A tyrosine near the end of the target chain stands out at this site: it offers a broad aromatic ring from a loop, with backbone groups on either side available for hydrogen bonding. The target is a STAS/SEC14 domain-containing protein from Chryseobacterium, and the binder is a 64-residue minibinder. Every structure and outcome described here comes from computation, and none from measurement.

Target: MITILNDAPENVAAFNATGEINREDFDNLVIPHVRNKVEKFDELNYLLYLDTDFTNTDVKSWLKSSLSEINNISHYNRAAIVSNDNEIQKFTDIPGFSNFKFFPKDNVYNALYWCNNGNEPEYKE

Starting binder: NVEDMTSEELAIRETRLEIRLPVLKKAYAKAVKQGKKLRAALFMFQIKQTQAQLRRVRERMANQ

Folding the sequences together gives this model.
Amino acid sequence: MITILNDAPENVAAFNATGEINREDFDNLVIPHVRNKVEKFDELNYLLYLDTDFTNTDVKSWLKSSLSEINNISHYNRAAIVSNDNEIQKFTDIPGFSNFKFFPKDNVYNALYWCNNGNEPEYKE
Amino acid sequence: NVEDMTSEELAIRETRLEIRLPVLKKAYAKAVKQGKKLRAALFMFQIKQTQAQLRRVRERMANQ
């Protein structure tokens, strides 16, 4: 199931994915929300929070296909994937995709900040 | 920075950080309860930052 994270900055299209990923949520929630963000801001900053394990899905293949479909709407400026899954964290280089980063769940704010600003936040003294 | 602070300055900073931390923890808990995952992430980042700053101040005070 995919849901919109409505507490993101307006220039970031952010989603939570939990349980099984279905095509209906992608087509009916993700794609329209991405289109609206692109229409409003003339750019796409994408964040996907992978909240649970995907037991019967090749997540690497799904991420590639979903990013490809999103990129067909608008070439994303930055894309962040947030997950603690070791298989996803090893998936740091997707051939043909630039400005793409993986973040652990402890660093979801860093992912969001990077999507919004192009750099990661630093601790203040 | 903490390396240049006097004992009095370190004590003031420690107090300010100790006051800030429960405020941030309460805000975090509220964001979690409301299902505001990204807002909660912001507060967790600030909690971790405050805890790190507090550790540095306490280490500096212990080494005076």

That tyrosine is target Tyr123. The binder's second helix runs from target Leu5 and Asp7, past Tyr109 and Tyr123, to Glu125. Each trial is compared with the template, meaning the best design so far.

## Trial 1: Positions 36 and 43

Changing binder Lys36 to Asp and Phe43 to Pro is computed to be unfavorable. In the template, Lys36 rests on target Asp7 from a loop, while Phe43 makes no lasting contact. The variant cannot be placed reliably. Repulsion between aspartates and a proline disrupting the second helix are both plausible causes.

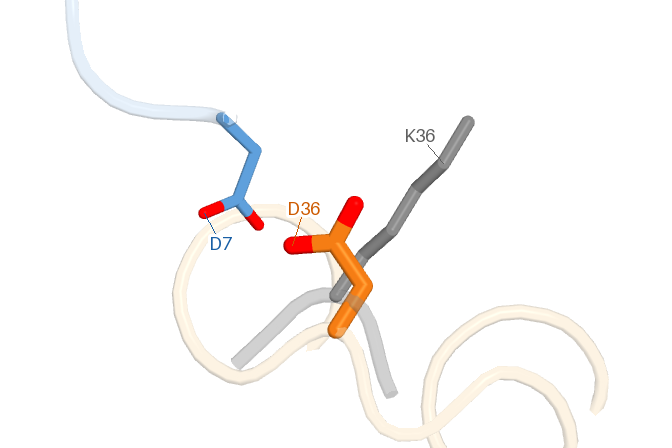
Lys36 to Asp near target Asp7, overlaid on the template's pose, with the old side chain gray, the new one orange and the target blue. Here and below, any dashes link polar atoms that lie close in one sampled model; the text counts only contacts that most of the models share.

## Trial 2: Positions 38 and 48

Binder Leu38 to Val with Lys48 to Gln is computed to be strongly unfavorable. Leu38 nestles among target Leu5, Asp7, Ala8 and Leu112, whereas Lys48 only grazes Tyr123. The variant finds no convincing position, so its contacts cannot tell us which change is responsible.

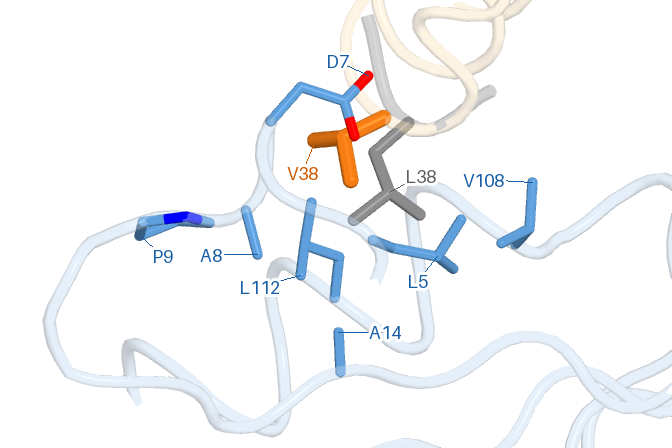
Leu38 to Val, overlaid on the template's pose, near target Leu5, Asp7, Ala8 and Leu112.

## Trial 3: Position 56

Binder Arg56 to Lys is computed to be about neutral. Either side chain, late in the second helix, forms a salt bridge with target Glu125, suggesting that either positive group serves here. The template keeps arginine.

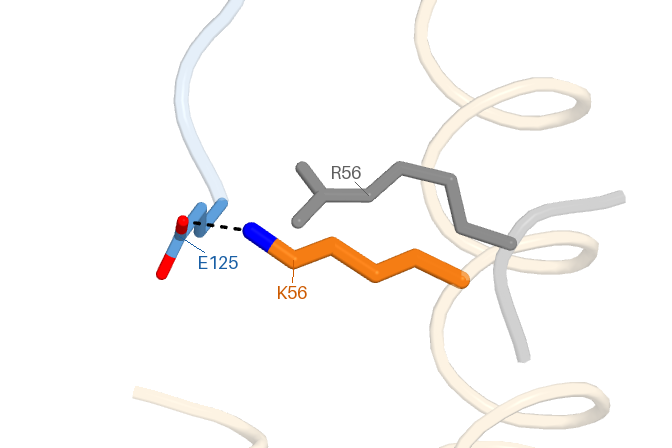
Arg56 to Lys beside target Glu125.

## Trial 4: Positions 1, 45 and 48

Together, binder Asn1 to Glu, Phe45 to Leu and Lys48 to Leu are computed to be strongly unfavorable. Of the original residues, only Phe45 is substantially engaged, lying against target Tyr109, Pro121 and Tyr123. No dependable arrangement emerges for the variant. Losing the ring is a reasonable suspect, though the changes are not separated.

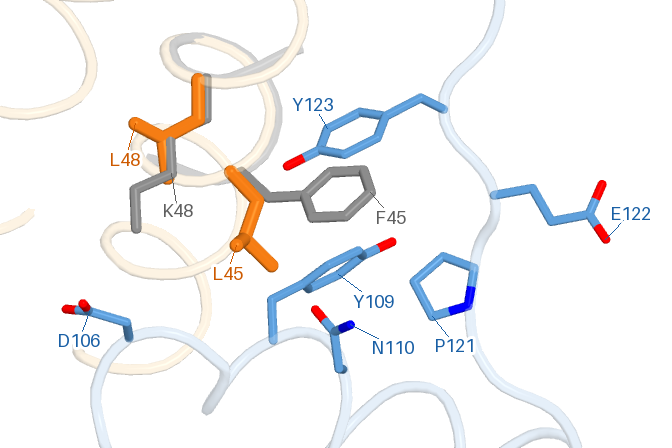
Phe45 to Leu and Lys48 to Leu, overlaid on the template's pose, near target Asp106, Tyr109, Pro121 and Tyr123.

## Trial 5: Position 45

On its own, binder Phe45 to Gln is computed to be strongly unfavorable, and the binder's placement becomes uncertain. A flexible, polar amide probably cannot replace a flat aromatic face among the rings of target Tyr109, Pro121 and Tyr123.

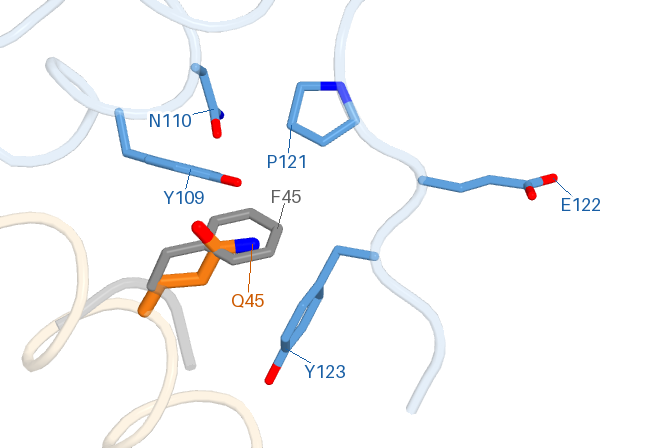
Phe45 to Gln among target Tyr109, Pro121 and Tyr123.

## Trial 6: Positions 42 and 52

Changing binder Leu42 to Phe and Ala52 to Trp is computed to be favorable. Phe42 keeps leucine's contact with target Tyr109. Trp52 reaches target Tyr123 and Glu125, where alanine had no consistent partner, and binder Gln49 gains a hydrogen bond to the backbone of target Lys124. The larger rings may cover more of the target's surface. Both enter the template.

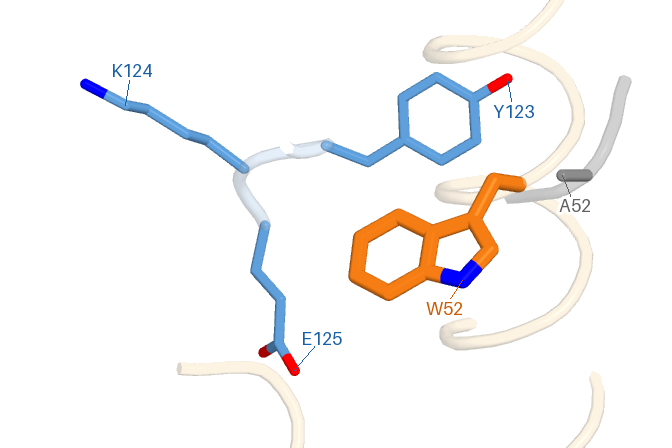
Ala52 to Trp beside target Tyr123, Lys124 and Glu125.

## Trial 7: Positions 45 and 48

The pairing of binder Phe45 to Leu with Lys48 to Val is computed to be strongly unfavorable. Both template residues lean on target Tyr123, and the variant has no trustworthy placement. This fits a need for a ring at position 45, although losing the lysine may also matter.

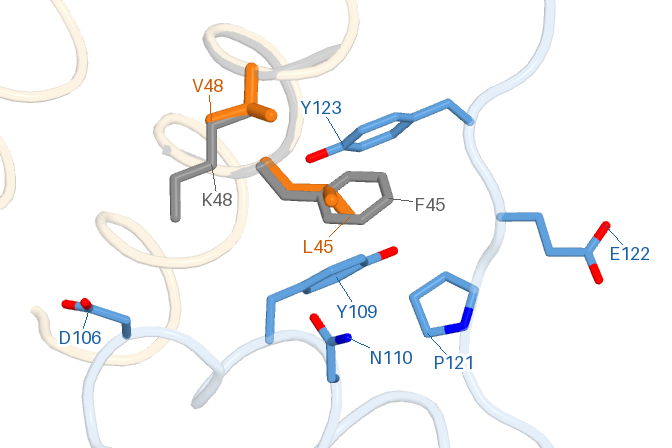
Phe45 to Leu and Lys48 to Val, overlaid on the template's pose, near target Asp106, Tyr109 and Tyr123.

## Trial 8: Positions 37 and 49

Binder Lys37 to Ile with Gln49 to Glu is computed to be favorable. Ile37 gives up a salt bridge to target Asp51 but lies against target Leu5, Asn16 and Tyr49, a patch that may suit a branched hydrocarbon. Glu49 preserves glutamine's contacts with target Tyr123 and Lys124.

Binder residues 37 to 39 lose their backbone hydrogen bonds to target Asp7, while binder Met44 and Lys48 pick up target Asp106. A design can therefore improve while shedding some polar contacts. Both changes carry forward.

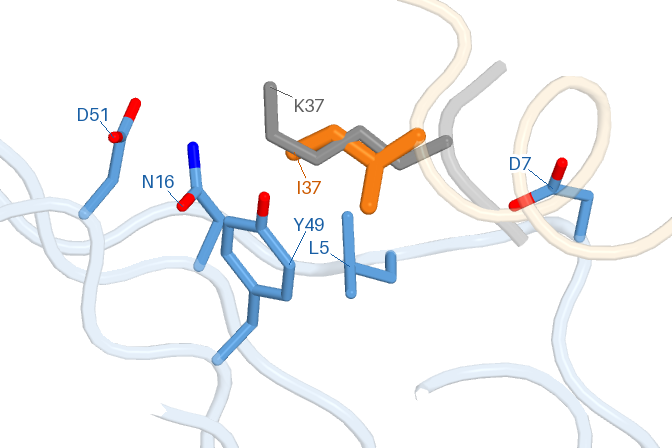
Lys37 to Ile near target Leu5, Asn16, Tyr49 and Asp51.

## Trial 9: Positions 39 and 41

Changing binder Arg39 to Tyr and Ala41 to Thr is computed to be strongly unfavorable. Ala41 sits against target Val108 and Tyr109, and Arg39 merely brushes Asp7. The variant docks differently, with Thr41 on target Tyr49 and Tyr39 on target Tyr109. Threonine may be too bulky for the original fit, or the new ring may encourage another.

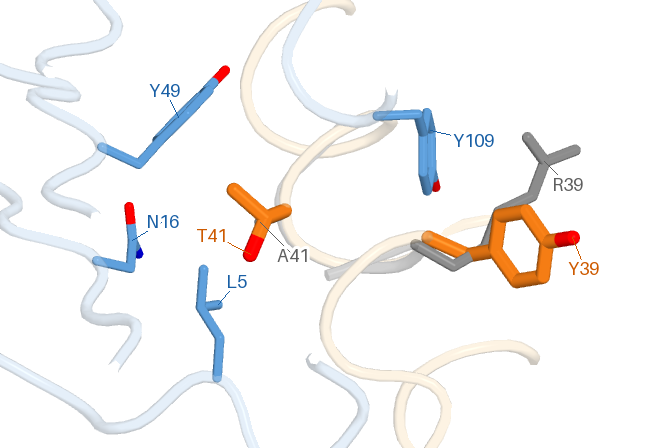
Ala41 to Thr and Arg39 to Tyr near target Tyr49 and Tyr109, with the old binder overlaid on the new pose.

## Trial 10: Positions 1, 38 and 45

As a set, binder Asn1 to Ser, Leu38 to Val and Phe45 to Tyr are computed to be favorable. Tyr45 retains the ring's contacts, adds target Asn110 and hydrogen-bonds to the backbone of target Glu122, presumably through its hydroxyl. Val38 keeps only target Asp7 and Leu112. Ser1 skims target Glu125, to which binder Val2 gains a backbone hydrogen bond.

Tyrosine offers an appealing explanation, but its effect is not isolated. All three changes join the template.

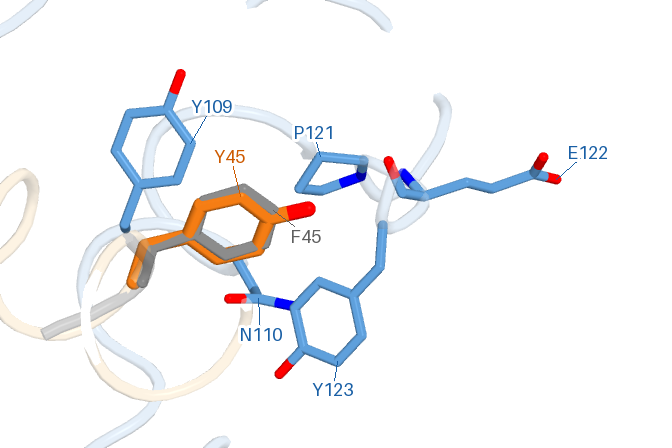
Phe45 to Tyr among target Tyr109, Asn110, Pro121, Glu122 and Tyr123.

## Trial 11: Positions 37, 49 and 56

Combining binder Ile37 to Val, Glu49 to Tyr and Arg56 to Lys is computed to be strongly unfavorable. Val37 no longer reaches target Asn16, and Lys56 lacks the salt bridge to target Glu125 that it made in trial 3. The new tyrosine keeps glutamate's contacts, yet binder Arg13, Tyr45 and Lys48 all lose hydrogen bonds to the target backbone. The combination seems to loosen the fit broadly.

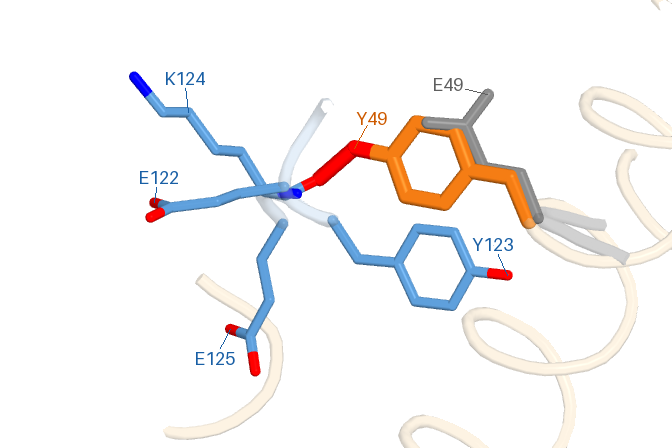
Glu49 to Tyr beside target Tyr123 and Lys124.

## Trial 12: Positions 49 and 52

Binder Glu49 to Phe with Trp52 to Phe is computed to be strongly unfavorable. Both new rings touch target Tyr123, but position 52 loses target Glu125. Hydrogen bonds to the target's terminal backbone also disappear from binder positions 13, 49 and 53. Phenylalanine has no polar side-chain group, and packing alone apparently does not satisfy this loop.

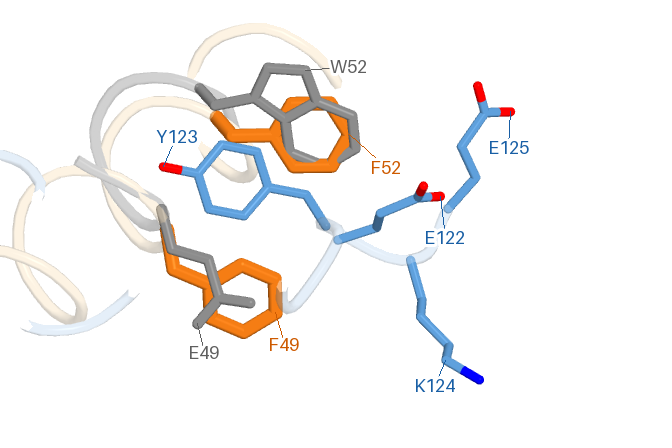
Glu49 to Phe and Trp52 to Phe beside target Tyr123, Lys124 and Glu125.

## Trial 13: Positions 13 and 41

Changing binder Arg13 to His and Ala41 to Leu is computed to be strongly unfavorable. Position 13, in the first helix, loses its hydrogen bond to the backbone of target Glu125. The binder shifts, moving position 41 from target Val108 and Tyr109 to Asn16 and Tyr49. As with threonine, crowding is a possible cause.

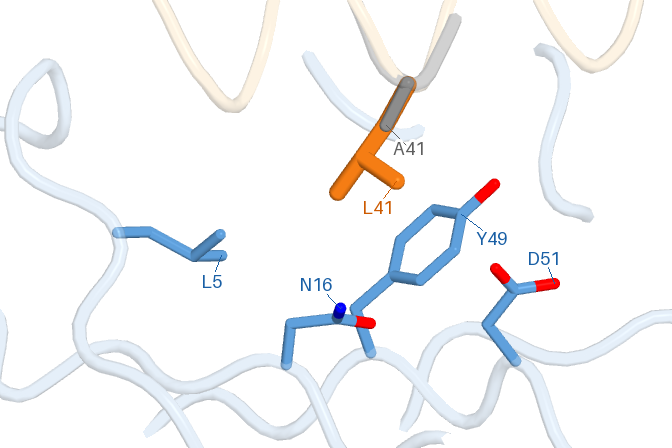
Ala41 to Leu near target Asn16 and Tyr49, with the old binder overlaid on the new pose.

## Trial 14: Positions 38 and 42

Together, binder Val38 to Leu and Phe42 to Ala are computed to be strongly unfavorable. In the template, Val38 meets target Asp7 and Leu112, and Phe42 covers target Tyr109. The variant has no well-defined placement. Since earlier templates accommodate Leu38, uncovering Tyr109 is the likelier explanation.

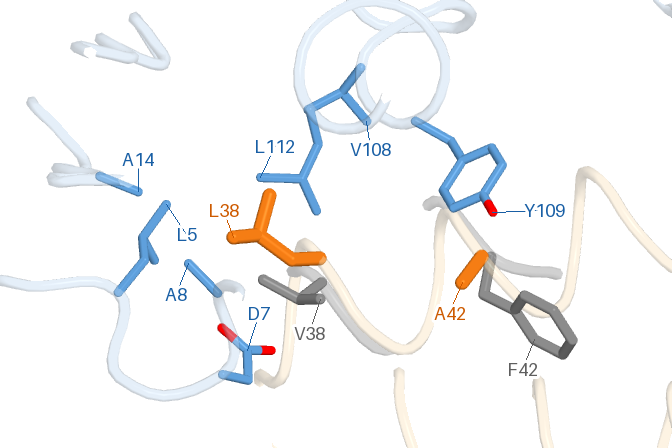
Val38 to Leu and Phe42 to Ala near target Asp7, Tyr109 and Leu112.

## Trial 15: Position 41

The single change of binder Ala41 to Gly is computed to be favorable. Packing against target Val108 and Tyr109 fades to a light touch, so the contacts alone do not explain the gain. Glycine usually costs helix stability, but removing the methyl may let neighboring residues settle more comfortably. Gly41 is kept.

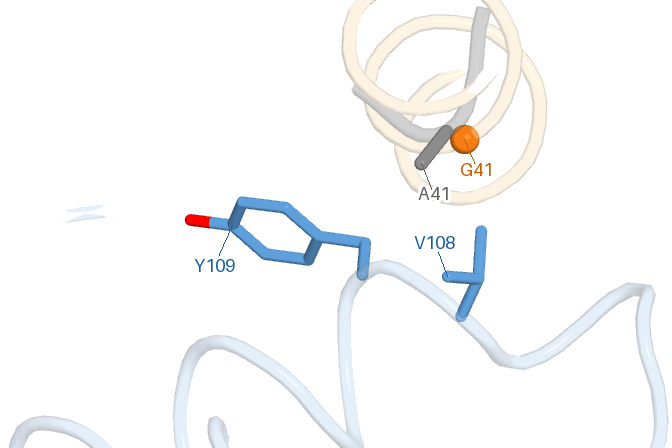
Ala41 to Gly beside target Val108 and Tyr109.

## Trial 16: Positions 2, 38 and 52

Changing binder Val2 to Leu, Val38 to Leu and Trp52 to Ala is computed to be unfavorable. Leu38 adds target Ala8, but position 2 loses its hydrogen bond to target Glu125. Ala52 keeps only target Tyr123, and binder Tyr45 loses target Asn110. These losses appear to outweigh the added contact.

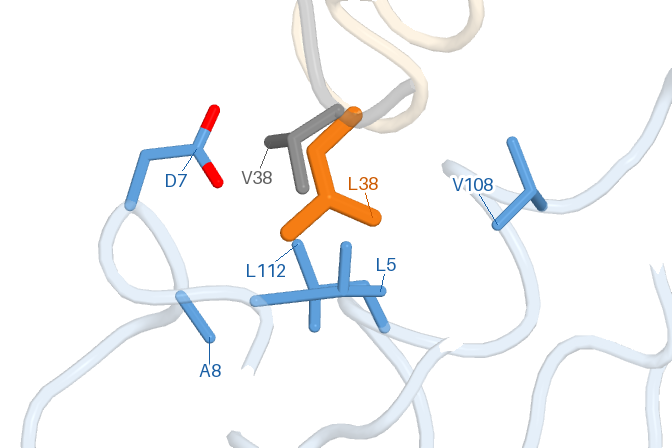
Val38 to Leu among target Leu5, Asp7, Ala8 and Leu112.

## What the target wants

The best design is the one from trial 15, computed to be far more favorable than the start, with a confidently predicted interface.

Final binder: SVEDMTSEELAIRETRLEIRLPVLKKAYAKAVKQGKIVRAGFFMYQIKETQWQLRRVRERMANQ

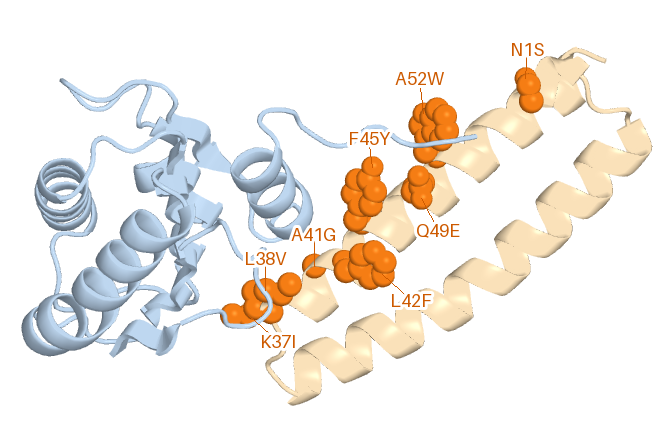
The final complex, with the target pale blue, the binder pale orange and side chains that differ from the start as orange spheres.

The predictions favor an aromatic face on the binder's second helix: Phe42 on target Tyr109, Tyr45 among Tyr109, Pro121 and Tyr123, and Trp52 on Tyr123 and Glu125. The evidence for a ring is most direct at position 45. Near target Leu5, they favor branched nonpolar residues at binder positions 37 and 38, with glycine at 41 facing target Val108 and Tyr109.

Polar side chains complete the modelled interface. Binder Lys48 pairs with target Asp106, Glu49 and Gln53 hydrogen-bond to the backbone of target Lys124, and a positive residue at 56 meets target Glu125.

The predictions argue against nonaromatic residues at binder position 45 and, on evidence from combined changes, against bulk at 41, alanine at 42 or 52, rings at 49, uncharged residues at 48 and proline within the helix.